# Designing a minibinder against a Verticillium A/B barrel protein

The target is the stress responsive A/B barrel domain-containing protein from Verticillium.

Target sequence: MTINRITLFKIAKDEDRATLLGFYKTMQQTALKDGKPYILGVKAGVAAPNPRDQGYTVAVQSTFASTEDMAFYDNECAGHAKLKAFVKTVHEGAMMVYFENALE

Starting binder sequence: SSKEAIERLFEIAEEAVRKGDYYKLVNTFDTVLDYAKKLKDPEIAVRAVERILKAADEAGVSNDRRFKEYFDVIQFMFALFLKSMQ

Backbone model:
């Protein structure tokens, strides 16, 4: 069952948001598990400002084939490790939730 | 002590290189950077990189694709760390 992941970041500077989006732009193609791409989808963008955004400025949607693949993404993926090293230096807050589609 | 904890981290990093456990190497280096930042001593990070490269040479993995992939992450982390010390 496909795992859906939502990640939001509070990133104040436009340049830092653009850099983070650059990491996500190539993540699906360049992140490899056993030499093969394993991430099913990545969408990310600068959050449109609105009264309910609570300060979040970048939103990411990603999908994985399994919790095992998502665990690899979090614990073993070199591409994600590099992204995490960068975002740690620029974010003022982050959140992540993941779920299986309950509407099917 | 901090000095003993840092030397232990260097030893863990060297062992990670010898075992080909490059994700552990990255996590260990991140901890070294935390110490270097708290102590305001960037030489700690420099010495860690030197120990990692020496261990890679001794293990014969300096040109291995997997090692180079994760060492690229380490170099990126080091560059970010140096910028943060400005």
């Amino acid at each position: 069952m496909t795992i859906n992941r939502i990640t939001l970041f509070k990133i104040a500077k436009d340049e830092d948001r653009a850099t983070l989006l650059g990491f996500y732009k190539t993540m699906q193609q360049t992140a490899l598990k056993d030499g093969k791409p394993y991430i099913l989808g990545v969408k990310a963008g600068v959050a449109a400002p609105n009264p309910r955004d609570q300060g979040y400025t970048v939103a990411v949607q990603s999908t994985f084939a399994s919790t095992e693949d998502m665990a690899f993404y979090d614990n073993e993926c070199a591409g994600h490790a590099k992204l995490k090293a960068f975002v740690k230096t620029v974010h003022e807050g982050a959140m992540m939730v993941y779920f299986e589609n309950a509407l099917e | 002590s901090s000095k003993e904890a840092i030397e232990r981290l260097f030893e863990i990093a060297e062992e990670a290189v010898r075992k080909g456990d490059y994700y552990k190497l990255v996590n260990t280096f991140d901890t070294v950077l935390d110490y270097a930042k708290k102590l305001k001593d960037p030489e700690i990070a420099v010495r860690a990189v030197e120990r990692i490269l020496k261990a890679a040479d001794e293990a014969g993995v300096s040109n291995d694709r997997r090692f180079k992939e994760y060492f690229d992450v380490i170099q990126f982390m080091f560059a970010l760390f140096l910028k943060s010390m400005q």

Every structure here, and every verdict on how a mutation affects binding, is computed rather than measured.

## The binder side chains around target Glu76 and Ala78

Q: In the starting binder, Tyr70 hydrogen-bonds to the backbone of target Glu76 and rests on Ala78, while binder Phe76 lies against target Phe23, Lys82 and Phe86. What follows from mutating Tyr70 to Arg and Phe76 to Leu?

A: The design ranks far lower than its parent, the best design so far, and no reliable complex is predicted. Leucine may cover the target's aromatic patch less well than a ring does, but either mutation could be responsible.

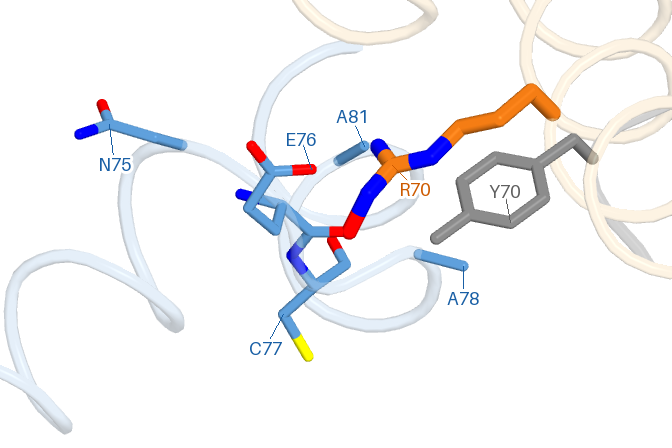
Binder Tyr70 to Arg near target Glu76 and Ala78, with the old side chain gray, the new one orange and target residues blue. Only one of the repeated predictions is pictured each time, with dashes for its possible hydrogen bonds; the text follows the consensus of the predictions, so the two can differ.

Q: Binder Tyr23 hydrogen-bonds to target Lys84 and the Asp74 backbone, and touches Asn75, Glu76 and Ala81. Binder Asp72 forms a salt bridge with target Lys82, and binder Val73 sits against target Ala78, Ala81 and Lys82. How does a design fare with Tyr23 to Ile, Asp72 to Trp, Val73 to Ile and Phe76 to Val?

A: These mutations are expected to hurt badly, and the binder has no dependable placement. Ile23 cannot make tyrosine's hydrogen bonds, nor Trp72 a salt bridge, so several losses may add up. The starting binder remains the parent.

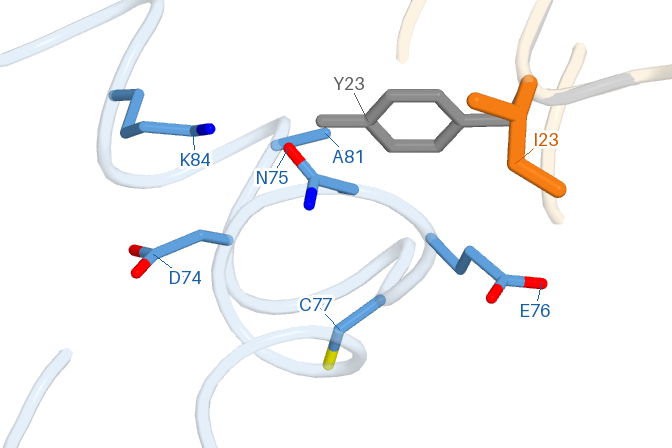
Binder Tyr23 to Ile, laid onto the parent's pose beside target Asp74, Asn75 and Lys84.

Q: Binder Phe10 has no lasting contact with the target, whereas Tyr70 meets target Glu76 and Ala78. What happens with Phe10 to Lys and Tyr70 to Leu?

A: The modelled interaction gets much stronger, and this design becomes the parent. Leu70 still touches target Ala78, and binder Arg66 now supplies the hydrogen bond to the target's Glu76 backbone. The smaller leucine may leave room for that arginine. Lys10 makes no steady target contact, though an indirect contribution cannot be excluded.

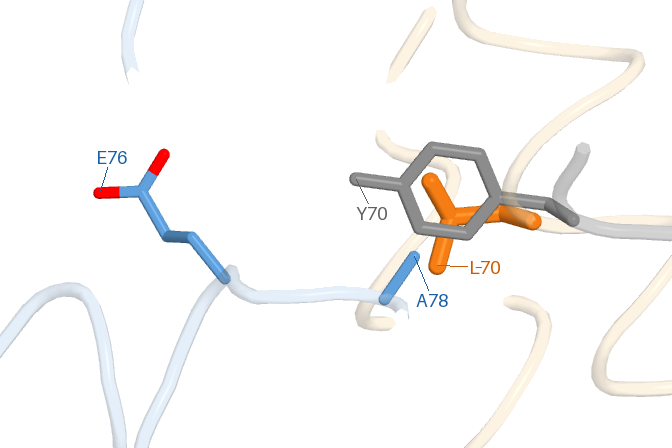
Binder Tyr70 to Leu beside target Glu76 and Ala78.

Q: Binder Tyr23, Arg66 and Asp72 make polar bonds across target Asp74, Glu76, Lys82 and Lys84, while binder Leu80 leans on target Ala85 and Phe86. What is the effect of Tyr23 to Arg, Arg66 to Met, Asp72 to Glu and Leu80 to Phe?

A: This design ranks much lower, with no trustworthy bound arrangement. Methionine cannot replace arginine's hydrogen bond, and Arg23 would bring positive charge near target Lys84. Both are plausible costs, but neither is tested alone.

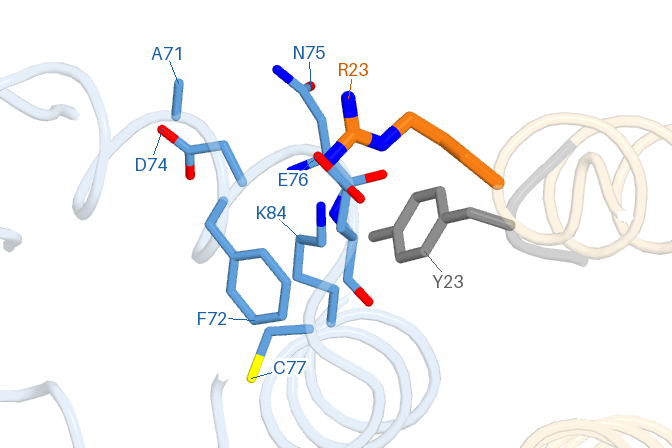
Binder Tyr23 to Arg, superimposed on the parent's pose near target Asp74, Glu76 and Lys84.

Q: Binder Tyr23 bonds to target Asp74 and Lys84, and binder Glu69 only grazes target Ala78. What do Tyr23 to Phe and Glu69 to Gln do?

A: The modelled interaction gets weaker, so the parent stays. The new ring contacts target Asn75, Glu76, Cys77, Ala78 and Ala81, and binder Gln69 settles against Ala78, but the hydrogen bonds from position 23 are gone. The missing hydroxyl is the likeliest cause, although the charge removed at 69 may also matter.

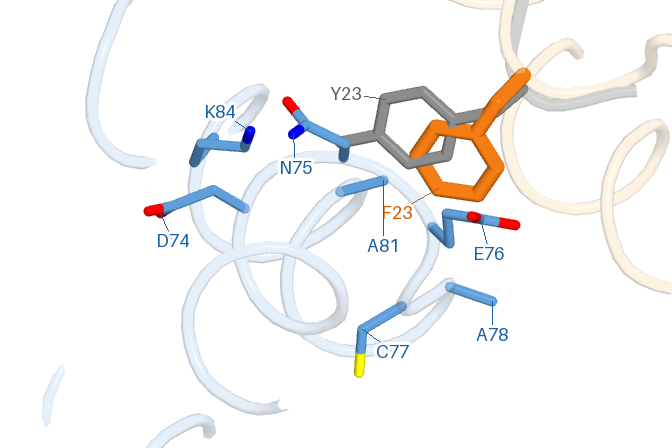
Binder Tyr23 to Phe among target Asp74, Asn75, Glu76, Ala81 and Lys84.

## The nonpolar center and the target's flanking lysines

Q: Binder Asp34 pairs with target Lys88, while binder Val73 and Phe76 cover the target's alanines and phenylalanines around Lys82. What if Tyr23 to Phe comes with Asp34 to Thr, Val73 to Ala and Phe76 to Tyr?

A: The combination is expected to hurt greatly. The binder's Phe23 touches only target Asn75, and Thr34 has no steady partner. Binder Ala73 keeps target Lys82 but loses Ala78 and Ala81, while binder Tyr76 holds target Phe23, Lys82 and Phe86 but loses Ala85. The interface seems to loosen in several places at once.

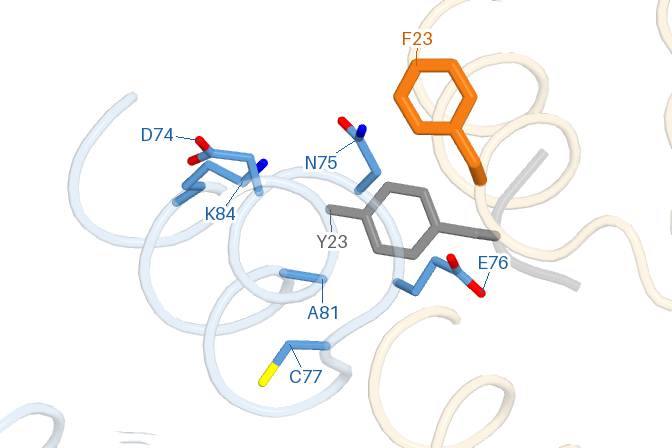
Binder Tyr23 to Phe near target Asp74, Asn75 and Lys84.

Q: Binder Val73 fits against target Ala78, Ala81 and Lys82, and binder Leu80 against target Ala85 and Phe86. How do Val73 to Met and Leu80 to Met compare with the parent?

A: The design ranks far lower and cannot be placed on the target with confidence. Both sites remain nonpolar, which suggests that shape matters too: a long, flexible methionine may fit poorly in place of a branched side chain at one or both.

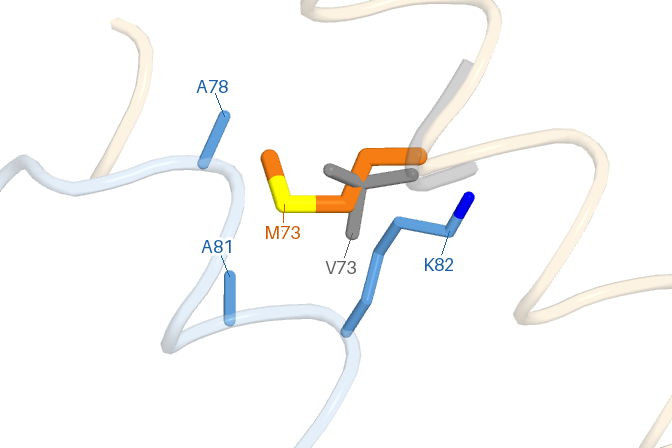
Binder Val73 to Met, laid onto the parent's pose by target Ala78, Ala81 and Lys82.

Q: With binder Asp34 paired to target Lys88 and binder Val73 over target Ala78, Ala81 and Lys82, what comes of Asp34 to Tyr and Val73 to Arg?

A: A much weaker modelled interaction results, without a convincing complex. Tyrosine gives up the salt bridge, and arginine would put a long, positive side chain on a nonpolar surface beside a lysine. Either could account for the drop.

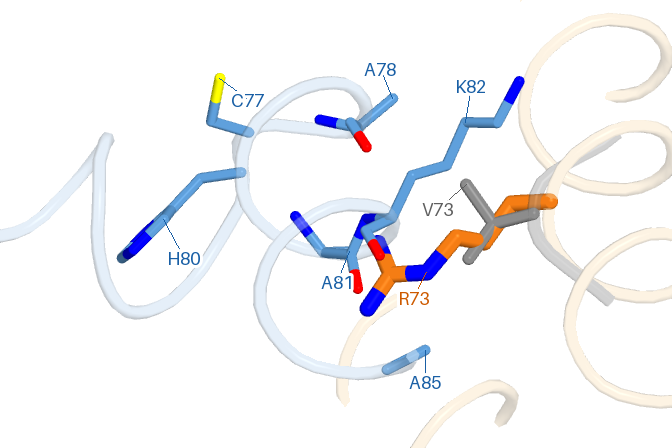
Binder Val73 to Arg, overlaid on the parent's pose near target Ala78, Ala81 and Lys82.

Q: Binder Arg66 hydrogen-bonds to the backbone of target Glu76, and binder Met77 just brushes target Ala85. Where does a design with Arg66 to Val and Met77 to Tyr rank?

A: It ranks far lower, and its position on the target is uncertain. Valine's side chain cannot donate the hydrogen bond, and a rigid ring at 77 might crowd the target helix.

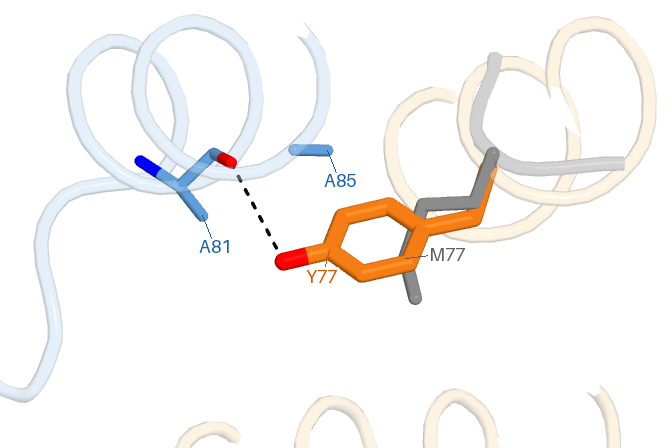
Binder Met77 to Tyr beside target Ala81 and Ala85.

Q: Binder Asp30 and Asp72 form salt bridges with target Lys88 and Lys82, respectively. What is expected of Asp30 to Ser and Asp72 to Arg?

A: They are expected to hurt severely, and no reliable binding geometry emerges. One mutation removes a negative charge and the other reverses one, so the result suggests that acidic partners matter for at least one of these lysines.

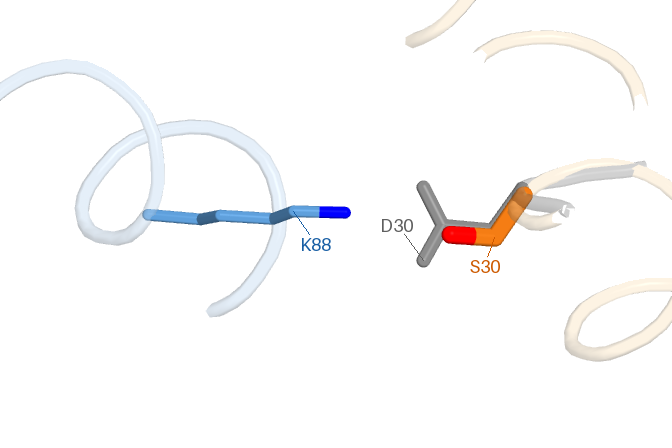
Binder Asp30 to Ser, placed on the parent's pose next to target Lys88.

## The contact helices and their surroundings

Q: The parent still carries only Lys10 and Leu70 as changes. Neither its Leu25, in the second helix, nor its Asn63, in a loop, touches the target consistently. What happens with Leu25 to Ala and Asn63 to Asp?

A: The design ranks higher and becomes the parent. Neither new residue makes a steady target contact, so contacts do not explain the gain. An effect on the binder's own packing or charge is possible.

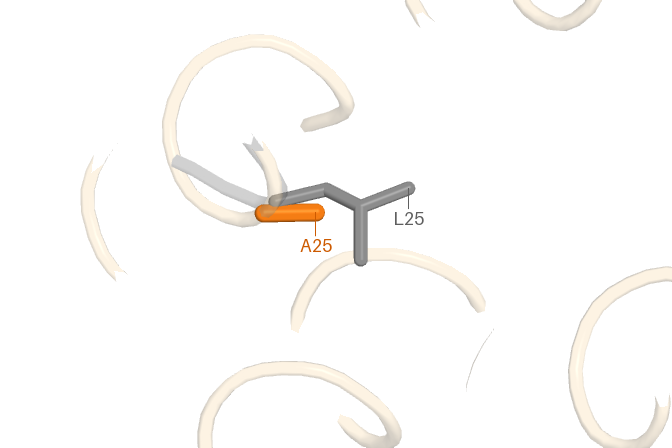
Binder Leu25 to Ala, with no target residue near enough to be drawn.

Q: Binder Asp34 pairs with target Lys88 and binder Glu69 rests on target Ala78, while binder Phe76 and Leu80 both reach target Ala85 and Phe86. What follows from Asp34 to Phe, Glu69 to Gly, Phe76 to Leu and Leu80 to Ile?

A: The modelled interaction gets far weaker, leaving no dependable complex to inspect. A lost salt bridge, a lost aromatic ring and a helix-loosening glycine are all candidate causes.

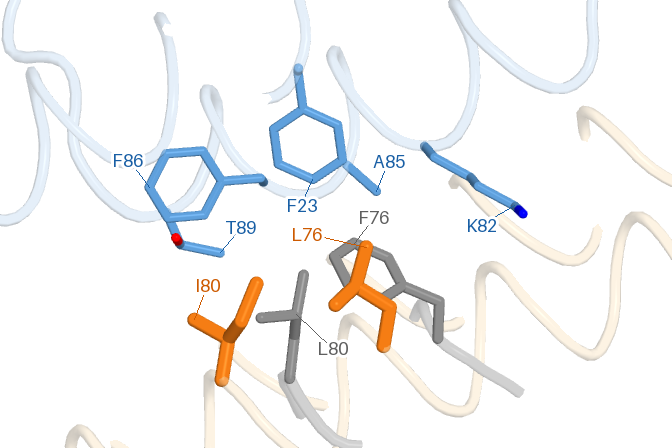
Binder Phe76 to Leu and Leu80 to Ile near target Phe23, Lys82, Ala85, Phe86 and Thr89.

Q: Binder Asp21, Lys37 and Arg47 have no persistent target contact, and binder Arg65 lightly touches target Leu32. How does a design fare with Asp21 to Lys, Lys37 to Glu, Arg47 to Ser and Arg65 to Glu?

A: These mutations are expected to help, and all four pass into the new parent. None of the new residues steadily contacts the target. Together they make the binder more negative, which may suit a target face bearing Lys82, Lys84 and Lys88, but the contacts offer no direct explanation.

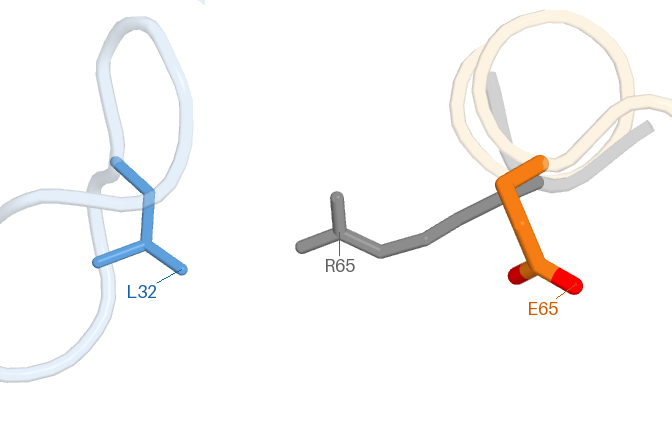
Binder Arg65 to Glu near target Leu32.

Q: In this parent, binder Arg66 forms a salt bridge with target Glu76 as well as bonding to its backbone. Binder Leu80 still meets target Ala85 and Phe86. What do Arg66 to Leu and Leu80 to Phe do?

A: The design ranks much lower, with no well-defined bound position. Leucine can make neither of arginine's polar interactions, and phenylalanine may be too bulky at 80. Their effects cannot be separated.

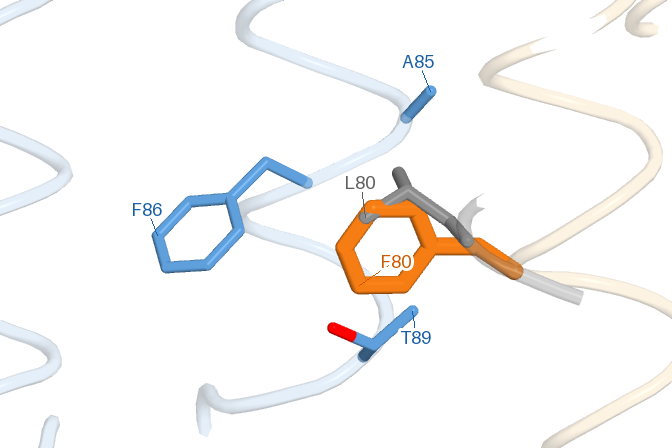
Binder Leu80 to Phe beside target Ala85, Phe86 and Thr89.

Q: Binder Ser2 has no stable target contact, and binder Leu70 now only skims target Ala78. What is the effect of Ser2 to Asp and Leu70 to Phe?

A: The modelled interaction becomes much weaker, even though Phe70 lies against target Cys77 and Ala78. Binder Asp2 has no steady partner on the target. The earlier gain when tyrosine gave way to leucine also suggests that a ring suits position 70 poorly, though both comparisons include a second mutation.

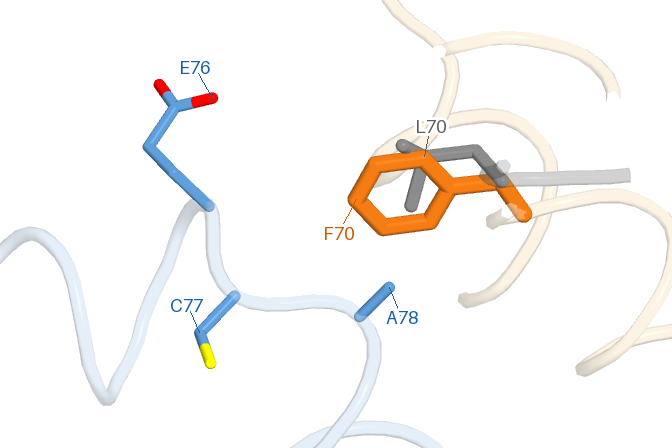
Binder Leu70 to Phe beside target Glu76, Cys77 and Ala78.

Q: Binder Asp72 pairs with target Lys82, binder Phe76 and Leu80 cover the patch around target Phe86, and binder Met77 grazes target Ala85. What comes of Asp72 to Tyr, Phe76 to Tyr, Met77 to Lys and Leu80 to Phe?

A: The set is expected to hurt heavily and yields no credible complex, so the parent is kept. Losing a salt bridge while adding bulk and polar groups near a nonpolar patch probably spoils the fit.

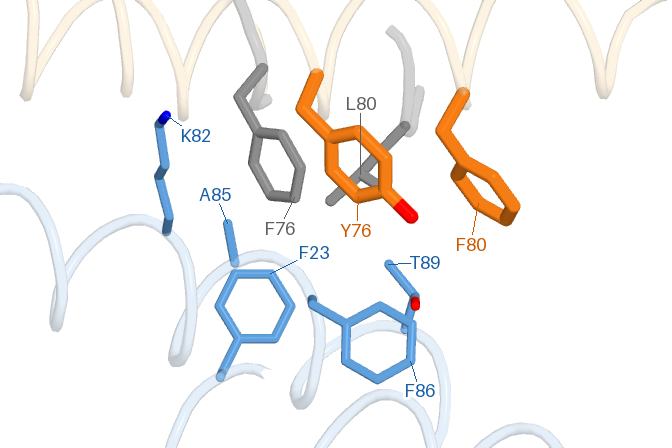
Binder Phe76 to Tyr and Leu80 to Phe, laid onto the parent's pose near target Phe23, Lys82, Ala85 and Phe86.

## The whole interface

The best design carries Phe10 to Lys, Asp21 to Lys, Leu25 to Ala, Lys37 to Glu, Arg47 to Ser, Asn63 to Asp, Arg65 to Glu and Tyr70 to Leu. It ranks far higher than the starting binder, and its interface is predicted with confidence.

Final binder sequence: SSKEAIERLKEIAEEAVRKGKYYKAVNTFDTVLDYAEKLKDPEIAVSAVERILKAADEAGVSDDERFKELFDVIQFMFALFLKSMQ

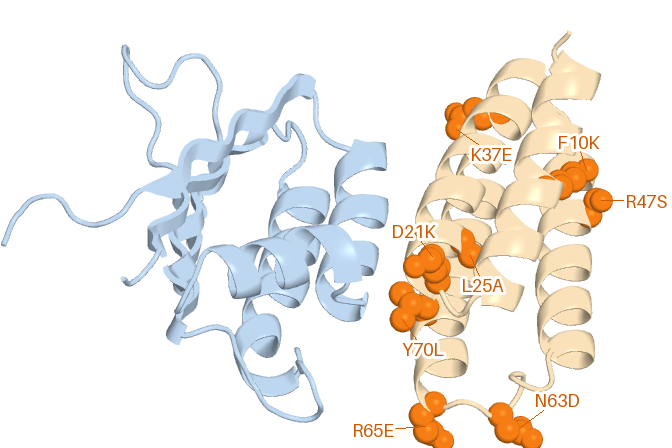
The final complex, with the target pale blue, the binder pale orange and side chains that differ from the start as orange spheres.

The predictions favor a nonpolar center on the binder's fourth helix: a compact Val73 over target Ala78 and Ala81, an aromatic Phe76 against target Phe23 and Phe86, and a branched Leu80 on target Ala85 and Phe86. Around it they favor acidic partners for the target's lysines, with binder Asp72 facing Lys82 and binder Asp30 and Asp34 facing Lys88. They also favor binder Tyr23, whose hydroxyl can bond to target Lys84 and the Asp74 backbone, and binder Arg66 at target Glu76, with leucine rather than a ring nearby at binder position 70.

The changes to avoid, by these predictions, are removing those polar partners, placing positive charge beside the target's lysines and reshaping the central side chains. Because mutations always come in groups, each single-position preference is an inference. The designs that rank higher all keep these anchoring residues and change what surrounds them.